Side-chain substitutions in a nanobody designed against Immunity protein 53

The target is Immunity protein 53 from Bacteroidota: MNQGTEERLKEYSWHDCPVYSFKFDDNFSLDIDYILEWKLEKGNSYKYLIAPASLEFIEVTALKINIETSFVNGFEIDRIEYSNGTWGIYLQEGKIEFKAKDFLQKIRKDPIWKTNQFLSEIERN

The starting nanobody, numbered sequentially along its chain: EVQLVESGGGLVRAGGSLRLSCAASLRGLTGVHIILGWFRQDPGKEREFVAAIKRGGDSTSYPDSVKGRFTISKDNARNAVYLQMNNLKPEDTAVYYCAVHVQPRGSDDGSHYWGQGTQVTVSS

The predicted pose of the binder on its target:
Amino acid sequence: MNQGTEERLKEYSWHDCPVYSFKFDDNFSLDIDYILEWKLEKGNSYKYLIAPASLEFIEVTALKINIETSFVNGFEIDRIEYSNGTWGIYLQEGKIEFKAKDFLQKIRKDPIWKTNQFLSEIERN
Amino acid sequence: EVQLVESGGGLVRAGGSLRLSCAASLRGLTGVHIILGWFRQDPGKEREFVAAIKRGGDSTSYPDSVKGRFTISKDNARNAVYLQMNNLKPEDTAVYYCAVHVQPRGSDDGSHYWGQGTQVTVSS
């Protein structure tokens, strides 16, 4: 069953997801730590179910990247917006804008529970 | 700085509804992960988790005891957090606290900040 792009977007929540690489080839893609679920543990600590994911955008054109950091510890997605083929990926550190026909996200490894919202390098590979 | 002020508590009959509000000012917070929430507490007991929502996006979390009856929501433009409580039971009687959890990016350590609380009393 095919769903429209806007309906499928409702199934995802990218807030706080780290971005640790970009790839520019036939598609534009990001490697991220995707947070599938979170909950409060006993003792007032949150835990997060996280998996490494590849977020791909199909048939990308008009790509603009405007990112400026004041520190070296990477980027996190604040939100992703879509309207009629135009996409904006908004970060605390800036934005990435482009046109694309669609998106696809693939989980690369089984998710694991963490006490923070990121994976180590070993956990990502 | 974090400032939290709850309102909307009161007395309601079982089966009724109440809507709690929290004015949540989160100034000067950058490079952190923020979860907004509600907890409740009977005198002499530990605070009980009720509901949480990410400050960004729409992701929420609830314990089974309130799932389907309580809804947390937010309006970031108004610095507001809400708890809609439906089908209230006498067991829901408690002081309700607005809460903010702040965790620095890249850290395992986070902290809760609390409001003053608002009383909810559900009569049978």

Nothing here was measured in a laboratory: all structures and effects on binding are computed predictions.

The first variant is G31Y+K54F. G31 in CDR1 grazes target Q92, while K54 in CDR2 lies against target H15 and W38, pairs with D16 and hydrogen-bonds to Q117. The binder is predicted to hold the target about as firmly as before, so the starting design remains the current lead. Y31 meets target F71 and Q92, and F54 adds Y48 but gives up the lysine's polar bonds. Gains and losses may cancel.

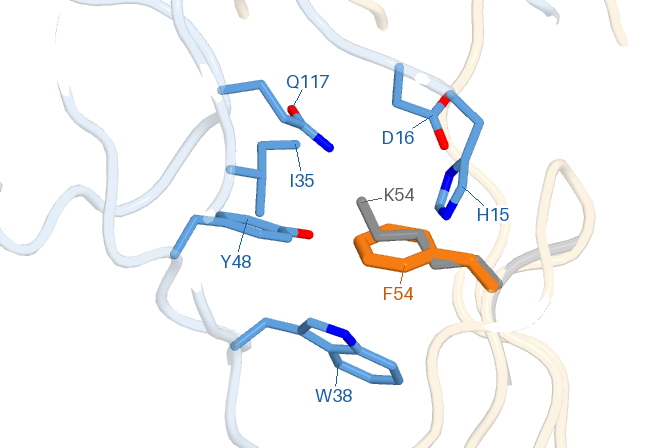
K54F beside target H15, D16, W38, Y48 and Q117, with the old side chain gray, the new one orange and target residues blue. Here and below, any dashes link polar atoms that lie close in one sampled model; the text goes by what most predictions agree on, which may be fewer bonds.

I53V+S61I changes two CDR2 residues: I53 brushes target W38, and S61 rests on it. The pair is a predicted upgrade to binding and becomes the current lead. V53 remains peripheral, whereas I61 spreads across target W38, K39 and Y46. That broader nonpolar contact plausibly outweighs the loss of binder K54's salt bridge, though neither substitution is tested alone.

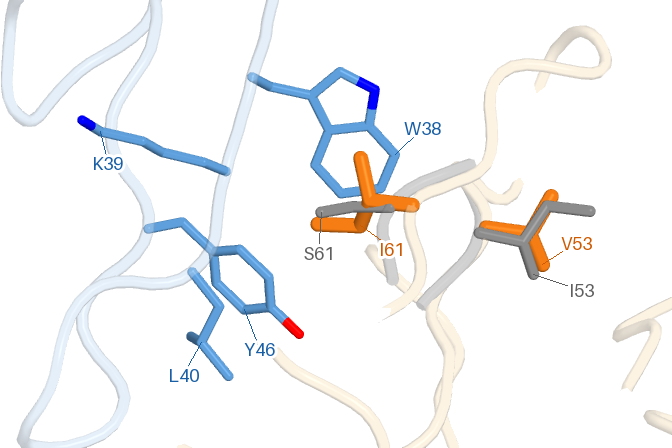
I53V+S61I with target W38, K39, L40 and Y46.

In CDR3, S107R+D108H replaces a serine that skims target N116 and F118 and an aspartate hydrogen-bonded to T115. The modelled effect is to hurt binding. R107 gains nothing, and H108 bonds to target N116 instead. Losing the T115 bond or making the loop more positive could be responsible.

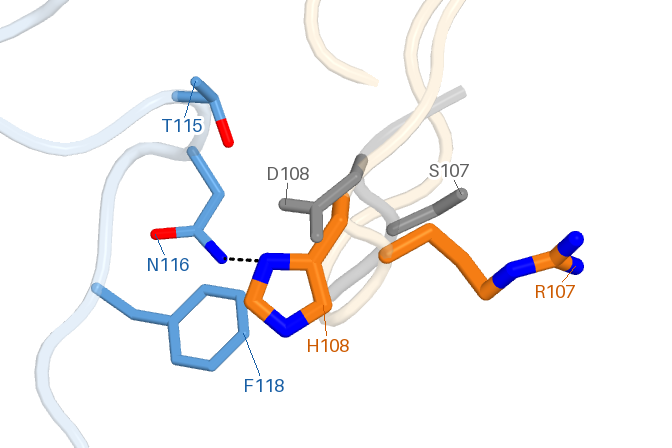
S107R+D108H with target T115, N116 and F118.

H33G removes a CDR1 side chain that sits against target D16, E76 and Q117 and hydrogen-bonds to the latter two. Predicted binding is inferior to that of the current lead. Glycine makes no lasting contact, which suggests that this space needs filling.

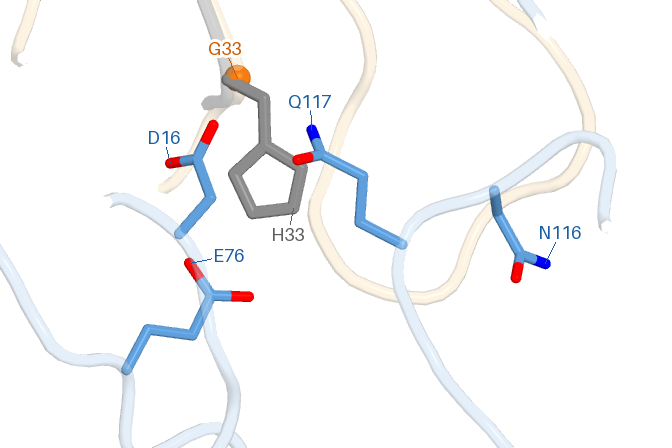
H33G with target D16, E76 and Q117.

A52N+I61V alters two CDR2 residues that both touch target W38 and Y46, with I61 also reaching K39. In the prediction it strongly disfavors complex formation. No reliable bound arrangement emerges, so contacts cannot explain the result, although a larger, polar asparagine might fit poorly against the aromatic rings.

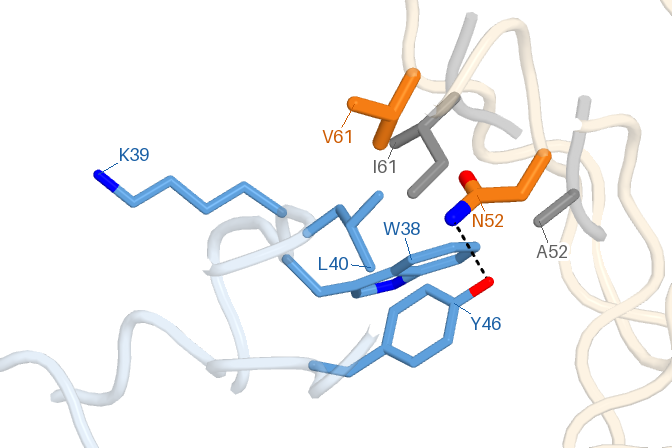
A52N+I61V with target W38, K39 and Y46.

G31Y is next tried alone, at a position that now has no steady target contact. The binder is expected to grip more firmly, and this variant becomes the current lead. Y31 lies against target Q92, with a backbone hydrogen bond as well. The larger residue probably gives CDR1 an added foothold.

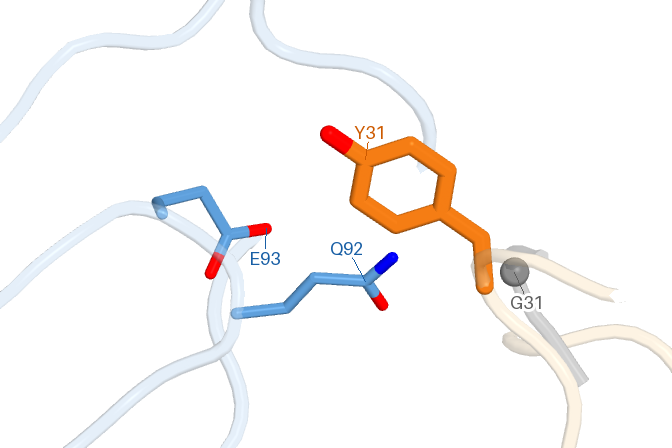
G31Y with target Q92 and E93.

I61E puts a charge in place of the isoleucine covering target W38, K39 and Y46. This is a computed downgrade to binding. E61 keeps W38 and K39 but loses Y46, and forms no salt bridge with the lysine. Even though binder K54 regains its pairing with target D16, nonpolar coverage here appears to matter more.

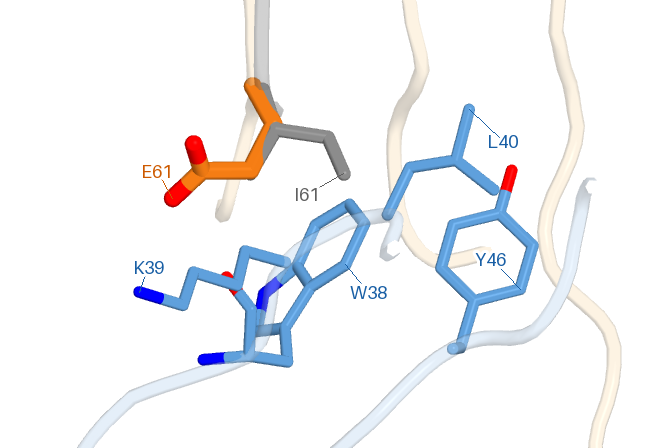
I61E with target W38, K39 and Y46.

H33M+K54F replaces the histidine bonded to target E76 and Q117 and the lysine touching H15, W38 and Q117. The pair is predicted to help binding and is carried forward as the current lead. M33 contacts target D16, Y48 and Q117, while F54 meets H15, W38 and Y48. Binder Q103 and G106 also gain hydrogen bonds to target Y48 and N116. Hydrophobic packing around Y48 seems to repay the lost polar bonds, but the credit cannot be divided.

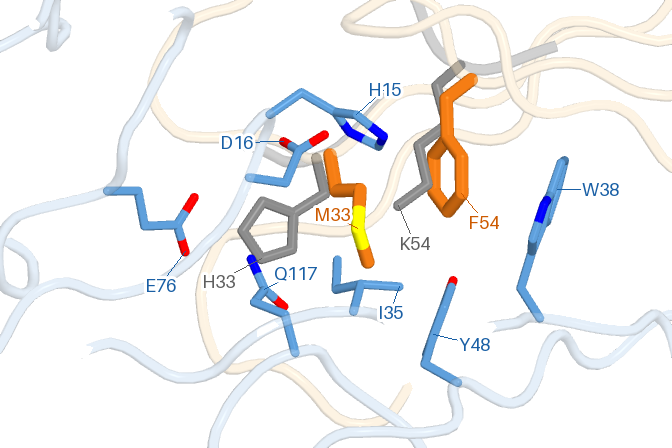
H33M+K54F with target H15, D16, W38, Y48 and Q117.

Y31F+I35W modifies CDR1, where Y31 engages target Q92 and I35 nestles among W38, Y46 and Y48. Modelled binding is far inferior to the current lead's. F31 preserves the Q92 contacts, but W35 loses Y48, and binder F39, A52 and F54 each lose a contact. The bulky indole is the likelier culprit, perhaps wedging the surfaces apart.

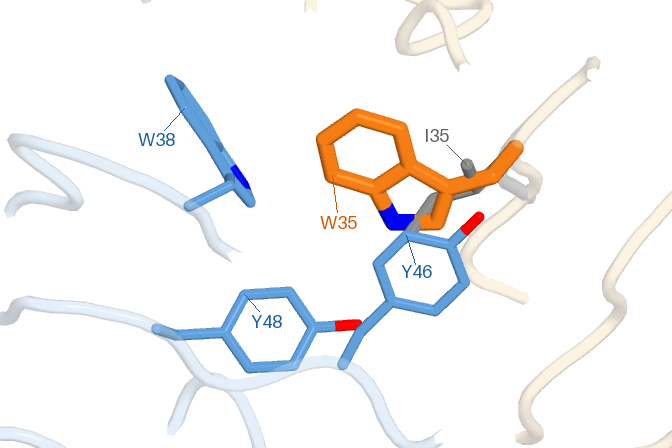
I35W with target W38, Y46 and Y48.

A52P+G106S changes the alanine against target W38 and Y46 and a CDR3 glycine whose backbone bonds to N116. Complex formation is predicted to be much less favorable. The variant finds no dependable placement, leaving the cause open. Both substitutions restrict the backbone, and proline also removes an amide hydrogen.

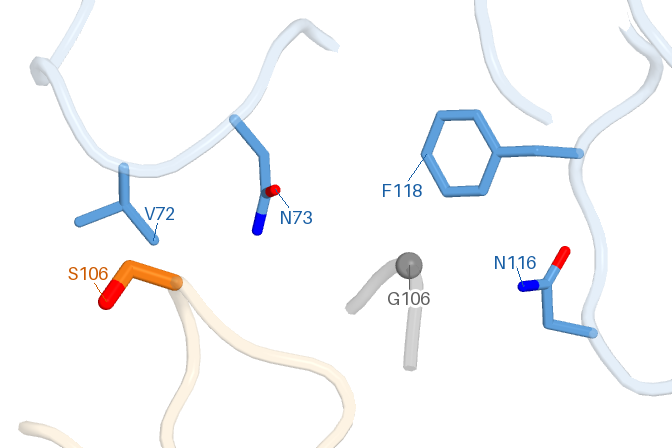
G106S, with the variant laid onto the earlier design's pose, near target N73, N116 and F118.

S59D replaces a CDR2 serine that touches and hydrogen-bonds to target W38. The modelled binder holds on about as firmly, and the current lead stays. D59 still touches W38 but bonds to target S13 and H15, apparently an even exchange.

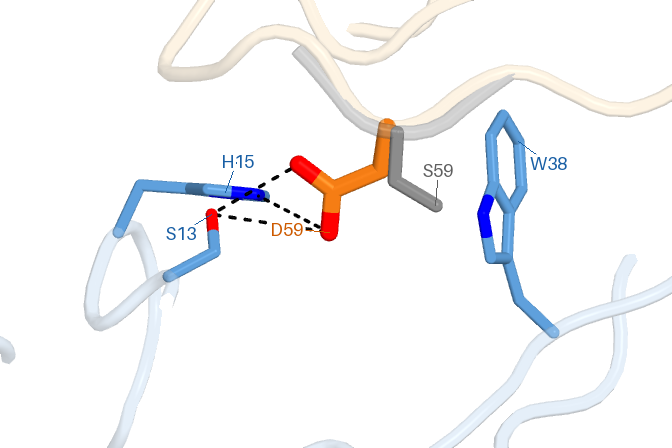
S59D with target S13, H15 and W38.

H112R concerns a CDR3 histidine resting on target N44. It counts as neutral for predicted binding and is not kept. Arginine hydrogen-bonds to the N44 backbone while binder F39 loses touch with that residue, so little seems to be gained overall.

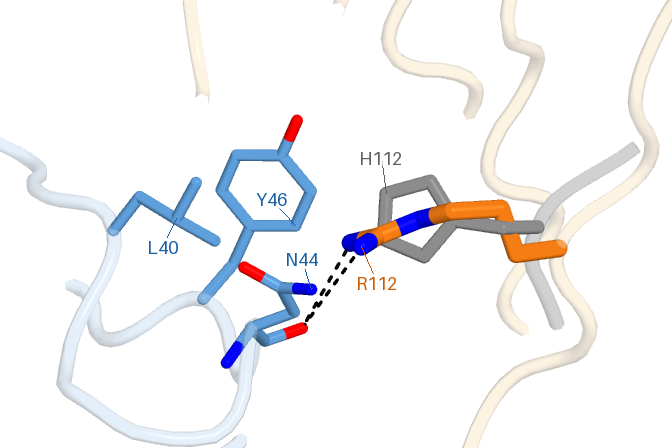
H112R with target L40, N44 and Y46.

S59G+R105E removes the serine's bond to target W38 and reverses the charge of a CDR3 arginine that forms salt bridges with target E76 and E93. The calculation indicates that this hurts binding. G59 scarcely reaches W38, and E105 places a negative charge beside E76. Repulsion is a likely contributor, although the lost serine may also count.

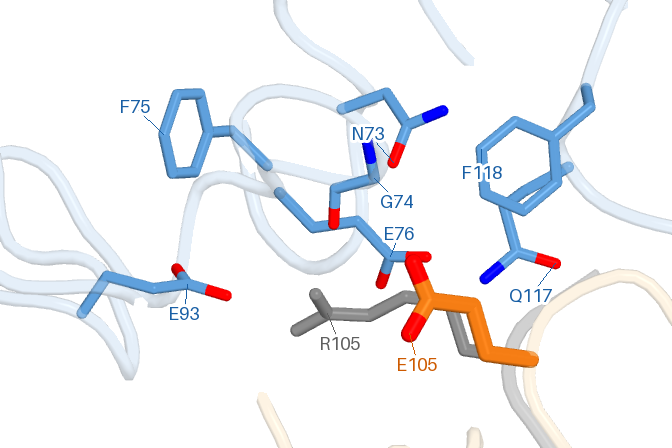
R105E with target G74, E76, E93 and F118.

F54V+D58Y, in CDR2, replaces the ring spanning target H15, W38 and Y48 and an aspartate only just touching S13. Against the current lead, predicted binding is greatly inferior. V54 retains W38 alone, and Y58 finds no stable partner. Valine is probably too short to bridge the target's rings.

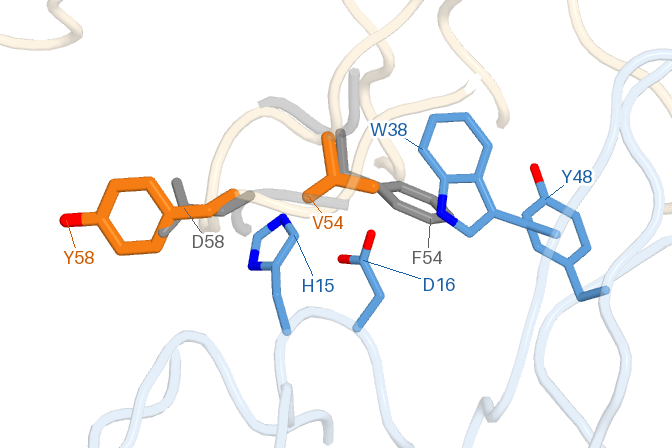
F54V+D58Y with target H15, W38 and Y48.

Y31I+D108H exchanges the tyrosine on target Q92 and the aspartate now bonded to both T115 and N116. It appears, in the model, to disfavor complex formation. I31 keeps the backbone bond but loses the packing, and H108 retains only a backbone bond to T115. Either loss could matter, and both variants containing D108H fare worse.

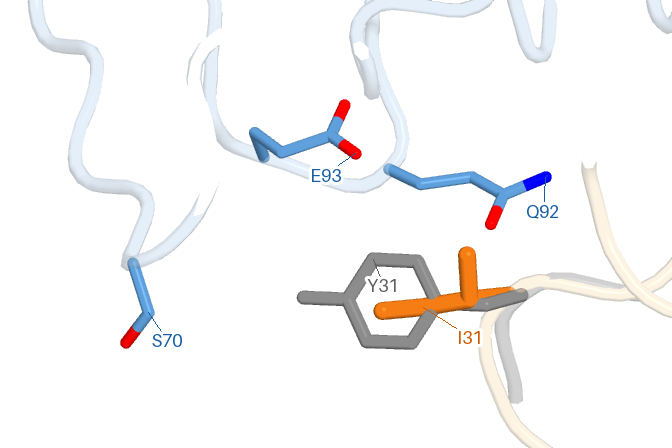
Y31I with target Q92 and E93.

A52Y greatly enlarges the side chain facing target W38 and Y46. The binder is predicted to hold the target far less firmly. Y52 adds contact with target L40 and a hydrogen bond to Y46, yet binder I35 loses target Y48 and F39 loses N44. The site probably has room only for a small residue, consistent with the asparagine and proline variants.

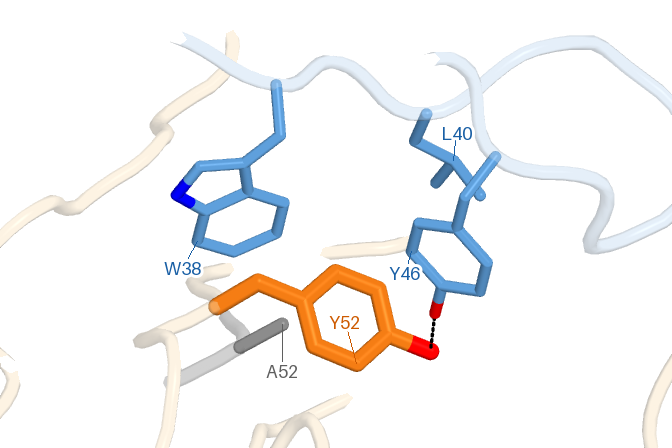
A52Y with target W38, L40 and Y46.

G57N+S59I replaces a CDR2 glycine lightly touching target S13 and H15, together with the serine bonded to W38. The result is a large predicted downgrade. N57 bonds to S13, but I59 cannot hydrogen-bond to W38, and binder F54 loses target H15. The added bulk may distort the loop.

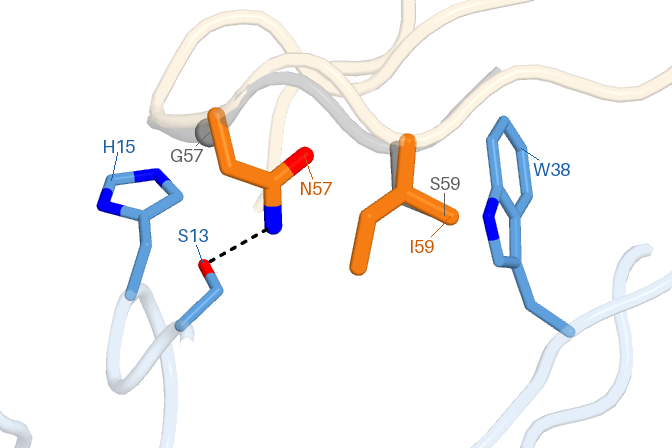
G57N+S59I with target S13, H15 and W38.

S59E+I61T changes the same serine and the isoleucine that now touches target W38 and K39. The pair is computed to hurt binding. E59 bonds to target S13 and H15, as the tolerated aspartate does, while T61 loses K39. This points tentatively to the smaller, more polar residue at 61.

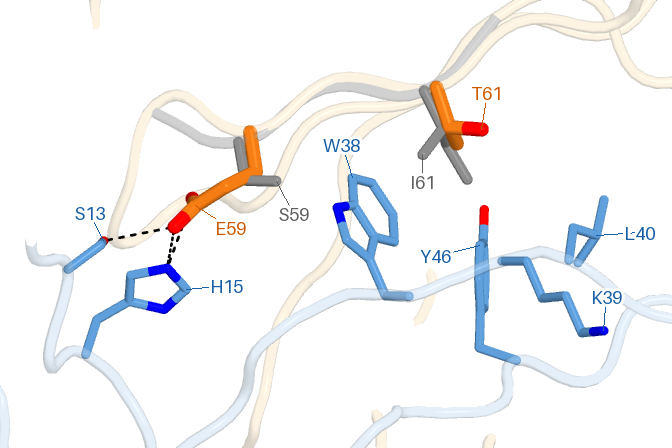
S59E+I61T with target S13, H15, W38 and K39.

The best design carries G31Y+H33M+I53V+K54F+S61I and is predicted to bind far better than the starting nanobody, through a confidently modelled interface. Its sequence is: EVQLVESGGGLVRAGGSLRLSCAASLRGLTYVMIILGWFRQDPGKEREFVAAVFRGGDSTIYPDSVKGRFTISKDNARNAVYLQMNNLKPEDTAVYYCAVHVQPRGSDDGSHYWGQGTQVTVSS

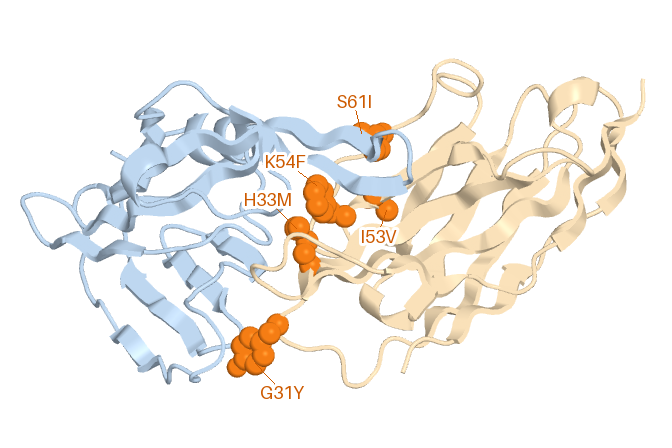
The whole final complex, with the target pale blue, the binder pale orange and the side chains that differ from the start as orange spheres.

The predictions favor a closely fitted, largely nonpolar surface over target W38, Y46 and Y48. On the binder, that means a small alanine at 52, isoleucines at 35 and 61, a phenylalanine at 54 and a space-filling residue such as methionine at 33. Framework F39 and F49 cover target L40, although they were never varied.

Around this core, the models prefer tyrosine at binder position 31 against target Q92, arginine at 105 facing E76 and E93, and aspartate at 108 bonding to T115 and N116. Position 59 accepts a small hydrogen-bonding residue, serine or aspartate, and 112 accepts histidine or arginine.

The clearest things to avoid, because single substitutions predict weaker binding, are bulk at 52, glycine at 33 and glutamate at 61. Paired substitutions also caution against tryptophan at 35, a short side chain at 54, added bulk at 57 and 59 together, and negative charge at 105. An extra hydrogen bond appears to be worth little if it disturbs the fit against the target's aromatic rings.